# Minibinder variants against Serratia proteamaculans RecX

The binder covered a broad, mostly helical surface of the regulatory protein RecX from Serratia proteamaculans, where many arginines and lysines lay among exposed hydrophobic side chains. The binder had 78 residues in three helices. All structures and binding outcomes described here came from computation rather than experiment.

Target sequence: MNDLLSRAMRLLSQRDHSEAELRRKLAAQPFMAKARFGTKTPSSSAPLPEEPVDPAVIEQVIAYCYQHNWLDDQRFARSYIGSRSRKGYGAQRIRSELMQKGVDKELTQAALADCEIDWCEQAKQVAQRKFGDQLPTDWKEKAKVQRYLLYRGFFQEEIQSIYRDFAQ

Starting binder sequence: MDEVDELLEEAKELAKTGNFPEALEKLDDWGKDLYKLLYGDPESQANKYPDVAAEYRKDLERIISLAKEVLEEYYKKQ

Structure prediction before any mutation:
């Protein structure tokens, strides 16, 4: 328990996590924790986990984290949306990433609906940072802008809004 | 600079300073996100736009390749 709790505290000190994300990392055990047990034989393959972490110990660590308010999937989702949007990612990609991190679908949808981000304006700013303040008007360059914004997870409607404002 | 390029450089720096678990965790986090976009999210742009899917696959392959190299270096130093 103390080793696994120390692992959880180190992970959470680096950034917030969803419950599912923390569980996954705790089940994998840290490589470095095993390398320092003072064995004489350096040839051991010991850094990789050879046995599963006891699920009961994981549950105790998770409960401890909740008691201290170190886990909160709603808080994680709100912070994640803010951080990823500032890095220029769109709502469709952020939704997928939150679901991959184990935030349930309803909480993910609510957090995205409650955020104060204007995704159309965000798409425009992300495009301008990449391609310049005067966005291109020829079809080849517009296609590059669209592909870039689709990759970053913006919806087609949001991307098209950039060009409606420009045309006006 | 490509965002995956920045990730790969950050992971390489972590490995150079001996922070192998952190490097591998960062690569794993990104790899799982891209994998979800490619194969686990029916609403992903990868399901609508083949050229976007190709870009995601290229980036996932780059992340997996570096993760393999970092892991091999870690075990070489054991």
């Amino acid at each position: 328990m103390n080793d696994l709790l120390s692992r959880a505290m180190r992970l959470l000190s680096q950034r917030d996590h969803s419950e599912a994300e923390l569980r996954r990392k705790l089940a994998a055990q840290p490589f470095m924790a095993k390398a320092r047990f003072g064995t004489k034989t350096p040839s051991s393959s010991a850094p990789l986990p050879e046995e599963p972490v006891d699920p009961a110990v994981i549950e105790q660590v998770i409960a401890y984290c909740y008691q201290h308010n170190w886990l909160d999937d709603q808080r994680f989702a709100r912070s994640y949306i803010g951080s990823r949007s500032r890095k220029g990612y769109g709502a469709q990609r952020i939704r997928s990433e939150l679901m991959q991190k184990g935030v349930d679908k309803e909480l993910t949808q609510a957090a995205l609906a409650d955020c104060e981000i204007d995704w159309c304006e965000q798409a425009k700013q992300v495009a301008q940072r990449k391609f310049g303040d005067q966005l291109p008007t020829d079809w080849k360059e517009k296609a590059k802008v669209q592909r870039y914004l689709l990759y970053r997870g913006f919806f087609q409607e949001e991307i098209q809004s950039i060009y409606r404002d420009f045309a006006q | 600079m490509d965002e995956v390029d920045e990730l790969l450089e950050e992971a390489k720096e972590l490995a150079k300073t001996g922070n192998f678990p952190e490097a591998l965790e960062k690569l794993d986090d990104w790899g799982k996100d891209l994998y979800k976009l490619l194969y686990g999210d029916p609403e992903s742009q990868a399901n609508k736009y083949p050229d976007v899917a190709a870009e995601y696959r290229k980036d996932l392959e780059r992340i997996i390749s570096l993760a393999k190299e970092v892991l091999e270096e870690y075990y070489k130093k054991q």

Each candidate was made from the running best, initially the starting binder.

## 1. Binder Asp41

With aspartate 41 to asparagine, the binder was predicted to hold the target far less firmly. Asp41, in the loop between helices 2 and 3, had hydrogen-bonded to target Ser96. The variant could not be placed reliably, which suggested that a neutral amide was a poor substitute for the carboxylate despite its similar size.

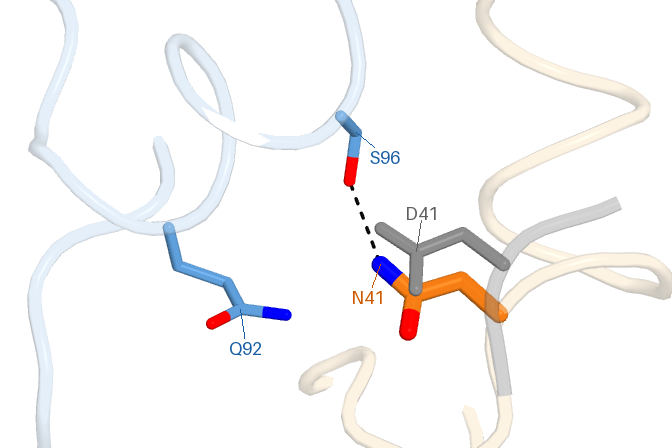
Aspartate 41 to asparagine, with the old side chain in gray, the new one in orange, and target Gln92 and Ser96 in blue. Dashes in these pictures mark polar contacts in a single prediction; the text follows the consensus of the predictions, so the two can differ.

## 2. Binder Pro21

Under proline 21 to aspartate, predicted binding was better. In helix 2, the proline had only grazed target Phe31 and Met32, whereas the aspartate rested against Met32. The closer contact or a less constrained backbone may have helped. This candidate became the running best.

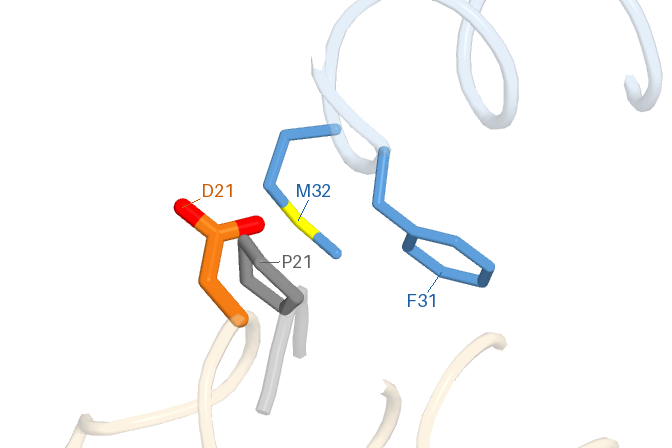
Proline 21 to aspartate, with target Phe31 and Met32.

## 3. Binder Asp41

The aspartate 41 to arginine variant was modelled as a far worse binder than the running best. There, Asp41 paired with target Arg95 as well as bonding to Ser96. Arginine gave no dependable pose, plausibly because a long, positive side chain did not suit this spot.

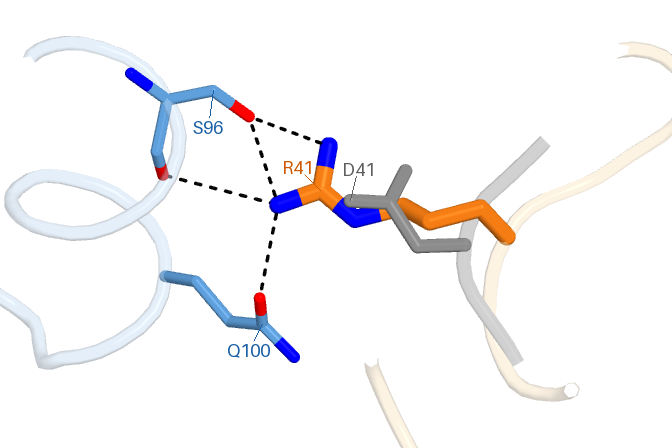
Aspartate 41 to arginine, with target Ser96 and Gln100.

## 4. Binder Glu25

With glutamate 25 to aspartate, the binder was expected to hold the target about as firmly. This helix 2 residue traded a salt bridge to target Lys25 for one to target Arg10, which also paired with binder Asp21. One basic partner apparently served as well as another, and the edit was not kept.

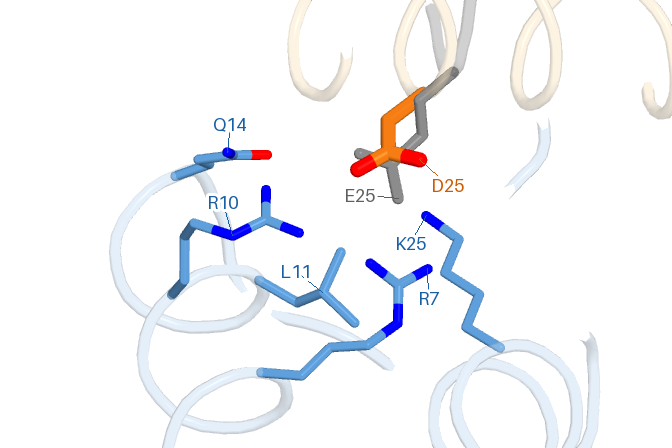
Glutamate 25 to aspartate, with target Arg7, Arg10 and Lys25.

## 5. Binder Leu34, Val52 and Glu55

Under leucine 34 to glutamine, valine 52 to alanine and glutamate 55 to leucine, computed binding was worse. Position 34 still only brushed target Arg93. In helix 3, Ala52 retained contact with target Leu150 and Tyr151, while Leu55 met target Arg147 in addition to Tyr151. The pose shifted, and no single edit could be blamed.

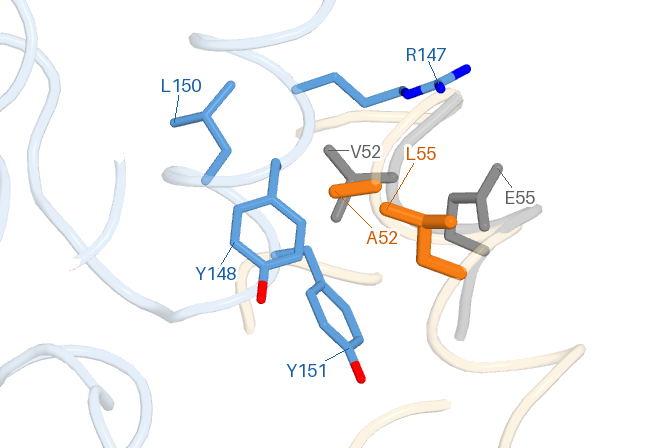
Valine 52 to alanine and glutamate 55 to leucine, with target Arg147, Leu150 and Tyr151.

## 6. Binder Glu55

The glutamate 55 to tryptophan variant was a far worse predicted binder than the running best. Glu55 had lain against target Tyr151, but with tryptophan the binder's placement became uncertain. The bulky indole may have fitted poorly where a flexible, charged side chain had been.

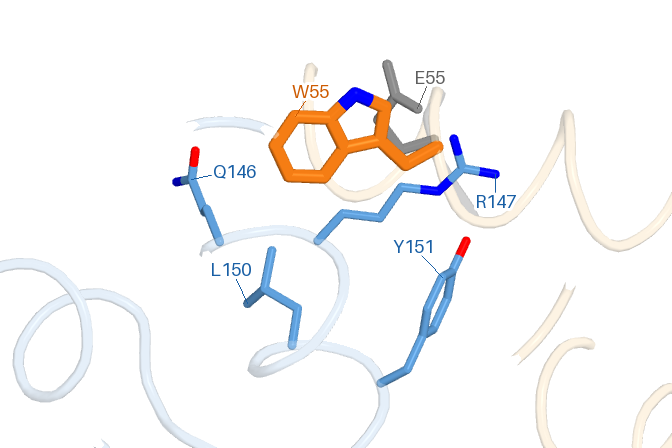
Glutamate 55 to tryptophan, with target Arg147, Leu150 and Tyr151.

## 7. Binder Glu55

With glutamate 55 to isoleucine, the modelled binder held the target far less firmly. It adopted a different pose, with Ile55 against target Gln146 and Arg147 instead of Tyr151. Alongside the leucine and tryptophan results, this suggested that hydrophobic replacements did not suit the position.

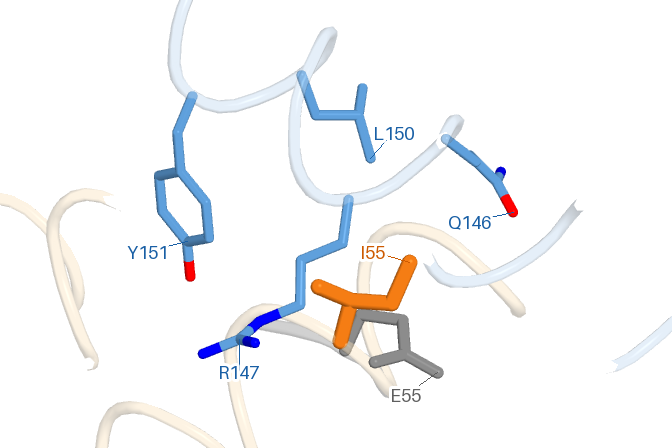
Glutamate 55 to isoleucine, with target Gln146, Arg147 and Tyr151.

## 8. Binder Leu34

Under leucine 34 to aspartate, predicted binding was far worse, and no reliable pose emerged. Leu34 had made only glancing contact with target Arg93, so the contacts did not explain the loss. A charge here may have disturbed the binder's own packing around helix 2.

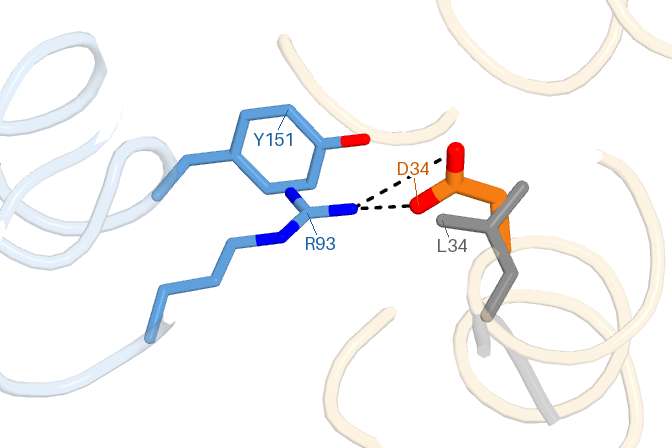
Leucine 34 to aspartate, with target Arg93 and Tyr151.

## 9. Binder Asp29

The aspartate 29 to tryptophan variant was computed to bind far worse than the running best. From helix 2, Asp29 had formed salt bridges with target Arg15 and Lys25, despite the target's nearby Glu21. Tryptophan instead leaned on target Glu97 and Lys101, and binder Asp33 lost its contacts with both. The edit probably disrupted charge pairing at both binder positions.

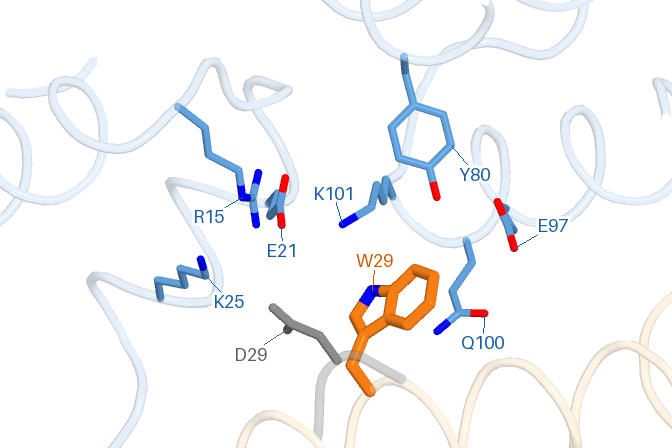
Aspartate 29 to tryptophan, with target Arg15, Lys25, Glu97 and Lys101.

## 10. Binder Tyr56

With tyrosine 56 to leucine, the binder was predicted to hold the target far less firmly. Tyr56, in helix 3, had pressed against target Tyr151 and hydrogen-bonded to its backbone. Leucine offered neither an aromatic ring nor a polar group, which may explain why the variant could not be positioned with confidence.

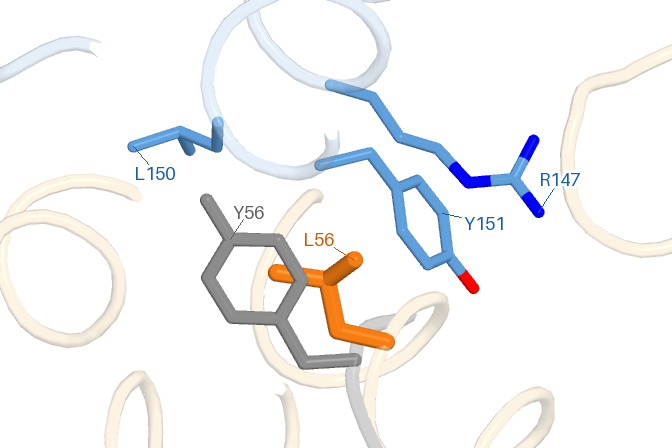
Tyrosine 56 to leucine, with target Arg147, Leu150 and Tyr151.

## 11. Binder Asp41

Under aspartate 41 to glutamate, modelled binding was far worse. Glutamate preserved the charge with which Asp41 had met target Arg95 and Ser96, yet the pose was unreliable. Taken with asparagine and arginine, this implied that the loop needed both the charge and the short reach of aspartate.

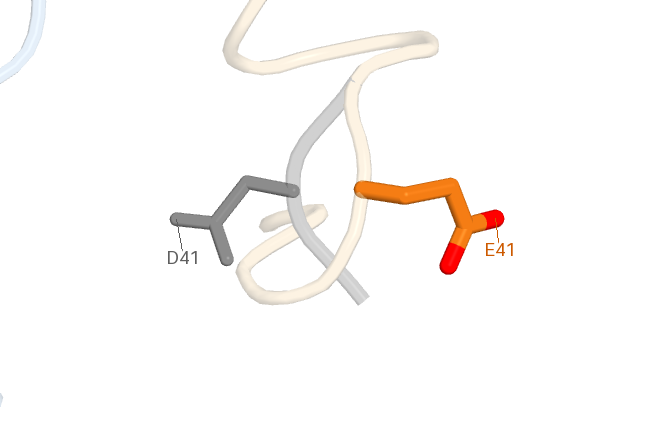
Close-up of aspartate 41 to glutamate.

## 12. Binder Glu3

The glutamate 3 to tryptophan variant was expected to be a far worse binder than the running best. Glu3, in helix 1, had made a salt bridge to target Arg84 and a hydrogen bond to target Tyr89. No trustworthy pose remained, possibly because this helix had lost a polar anchor.

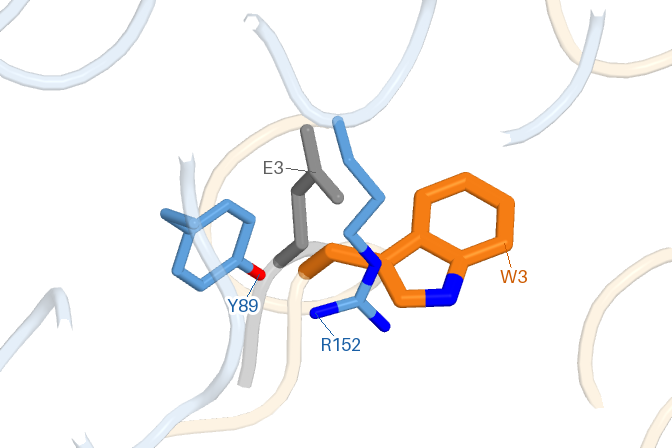
Glutamate 3 to tryptophan, with target Tyr89 and Arg152.

## 13. Binder Glu43, Gln45 and Tyr49

With glutamate 43 to asparagine, glutamine 45 to glutamate and tyrosine 49 to aspartate, the binder's predicted hold was far weaker. In the loop, Glu43 had engaged target Gln92 and Arg95, Gln45 had bonded to the backbone of target Phe154, and both Gln45 and Tyr49 had touched target Leu150. The variant lacked a reliable pose, and this candidate alone could not separate the edits.

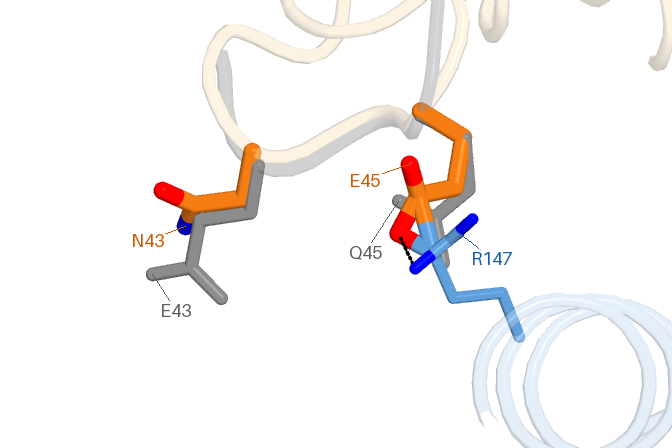
Glutamine 45 to glutamate and glutamate 43 to asparagine, with target Arg147.

## 14. Binder Glu43

Under glutamate 43 to histidine, computed binding was essentially unaffected. The backbone hydrogen bond to target Gln92 survived, while binder positions 41 and 43 both lost their salt bridges to target Arg95. Those pairings therefore seemed dispensable. The edit was not kept.

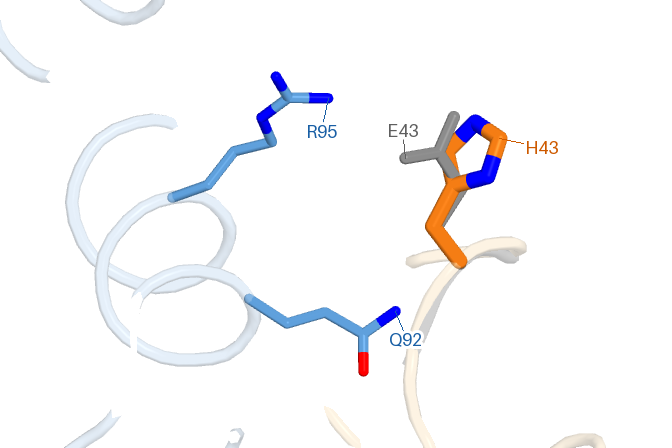
Glutamate 43 to histidine, with target Gln92 and Arg95.

## 15. Binder Asp51

The aspartate 51 to tyrosine variant was a better predicted binder than the running best. Both side chains met target Arg147 from helix 3, but the larger tyrosine probably offered more surface for packing. Elsewhere, binder Asp21 gained a hydrogen bond to the backbone of target Phe31, and binder Tyr74 reached target Ala35. The edit was carried forward.

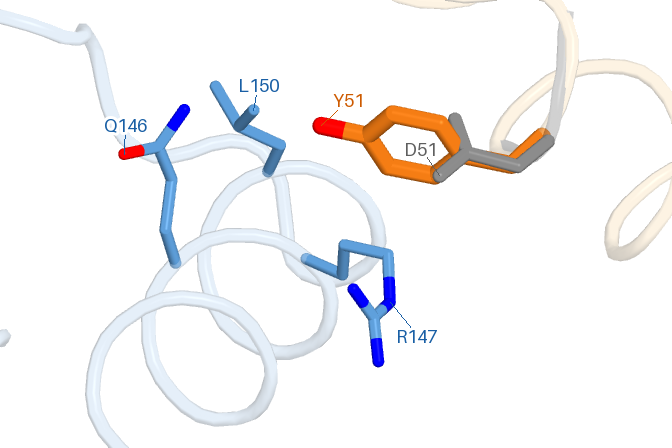
Aspartate 51 to tyrosine, with target Gln146, Arg147 and Leu150.

## 16. Binder Tyr51

With tyrosine 51 to tryptophan, the modelled binder held the target about as firmly. The larger ring touched target Leu150 as well as Arg147. However, binder Glu3 lost its bonds to target Arg84 and Tyr89, and binder Asp28 its salt bridge to target Arg24. Gains and losses may have cancelled, and Tyr51 stayed.

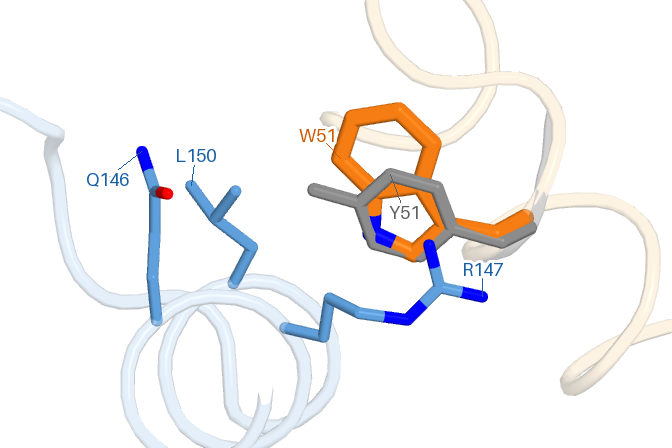
Tyrosine 51 to tryptophan, with target Gln146, Arg147 and Leu150.

## 17. Binder Trp30, Lys32 and Lys36

Under tryptophan 30 to tyrosine, lysine 32 to arginine and lysine 36 to phenylalanine, all in helix 2, predicted binding was slightly better. Trp30 had skimmed target Arg84 and Tyr89, whereas Tyr30 hydrogen-bonded to target Arg93. Arg32 stayed beside the like-charged target Arg24 but lacked the lysine's contact with target Gln100. Phe36 spread across target Ser96, Met99 and Gln100, where Lys36 had met only Gln100. No edit could be credited alone, and all three were carried forward.

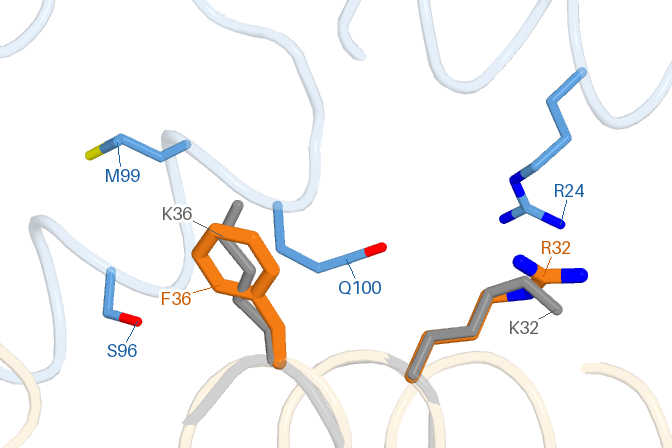
Lysine 36 to phenylalanine and lysine 32 to arginine, with target Arg24, Ser96, Met99 and Gln100.

## 18. Binder Glu43, Gln45 and Tyr51

The variant combining glutamate 43 to asparagine, glutamine 45 to glutamate and tyrosine 51 to glutamate was modelled as about as good a binder as the running best. Asn43 kept the backbone bond to target Gln92 but lost target Arg95. Glu45 still touched target Leu150 without bonding to target Phe154, and Glu51 retained target Arg147 but not Leu150. The edits were not kept. Their tolerance pointed to the Tyr49 edit as the likely problem in candidate 13, although the backgrounds differed.

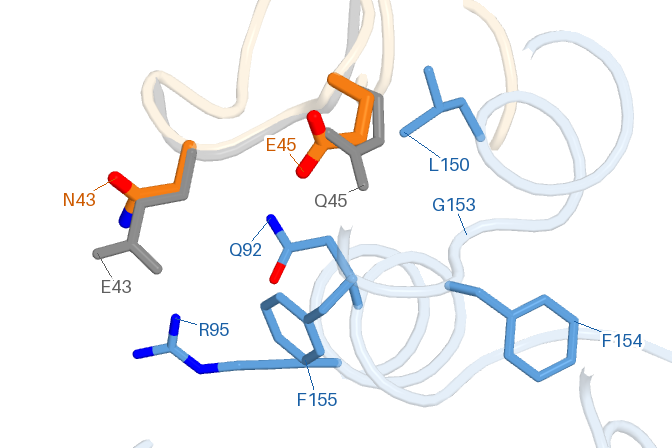
Glutamine 45 to glutamate and glutamate 43 to asparagine, with target Gln92, Arg95, Leu150 and Phe154.

## 19. Binder Glu25, Leu37 and Tyr56

With glutamate 25 to methionine, leucine 37 to glutamate and tyrosine 56 to histidine, the binder was expected to hold the target about as firmly. Met25 settled against target Leu11 and Lys25, where glutamate had made little contact, while Glu37 loosened the leucine's contact with target Arg93. His56 stayed against target Tyr151 without the backbone hydrogen bond. Given the leucine result, the ring perhaps mattered more than that bond, though the other edits may have compensated. The running best was unchanged.

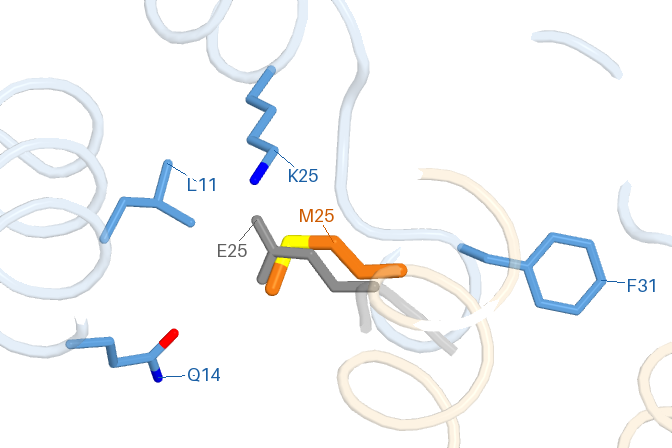
Glutamate 25 to methionine, with target Leu11, Gln14, Lys25 and Phe31.

## The resulting design

Candidate 17 was the overall best and was predicted to bind far better than the start. It carried proline 21 to aspartate, tryptophan 30 to tyrosine, lysine 32 to arginine, lysine 36 to phenylalanine and aspartate 51 to tyrosine, and its interface was modelled with confidence.

Final binder sequence: MDEVDELLEEAKELAKTGNFDEALEKLDDYGRDLYFLLYGDPESQANKYPYVAAEYRKDLERIISLAKEVLEEYYKKQ

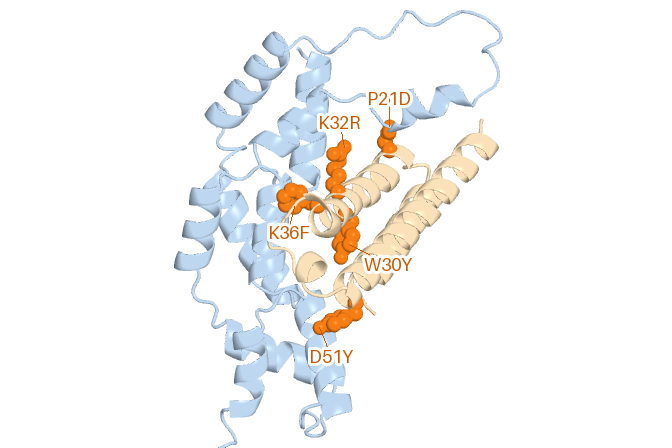
The whole final complex, with the target in pale blue, the binder in pale orange and side chains that differ from the start as orange spheres.

## What this target wants from a binder

The predictions favored well-placed acids facing the basic surface of RecX: Glu3 near target Arg84 and Lys87, Asp29 among target Arg15, Arg24 and Lys25, and specifically aspartate at position 41 beside target Ser96.

Around target Arg147, Leu150 and Tyr151, they favored an aromatic ring at binder position 56, glutamate at 55 and probably tyrosine at 49. At 51, tyrosine outperformed aspartate, although tryptophan and, in combination, glutamate did about as well as tyrosine. In helix 2, they favored Asp21 against target Met32 and, slightly, Tyr30, Arg32 and Phe36 as a set. Binder positions 25 and 43 tolerated variation.

The predictions argued against tryptophan at binder positions 3 or 29, hydrophobic residues at 55, leucine at 56, aspartate in place of Leu34, and even conservative replacements of Asp41.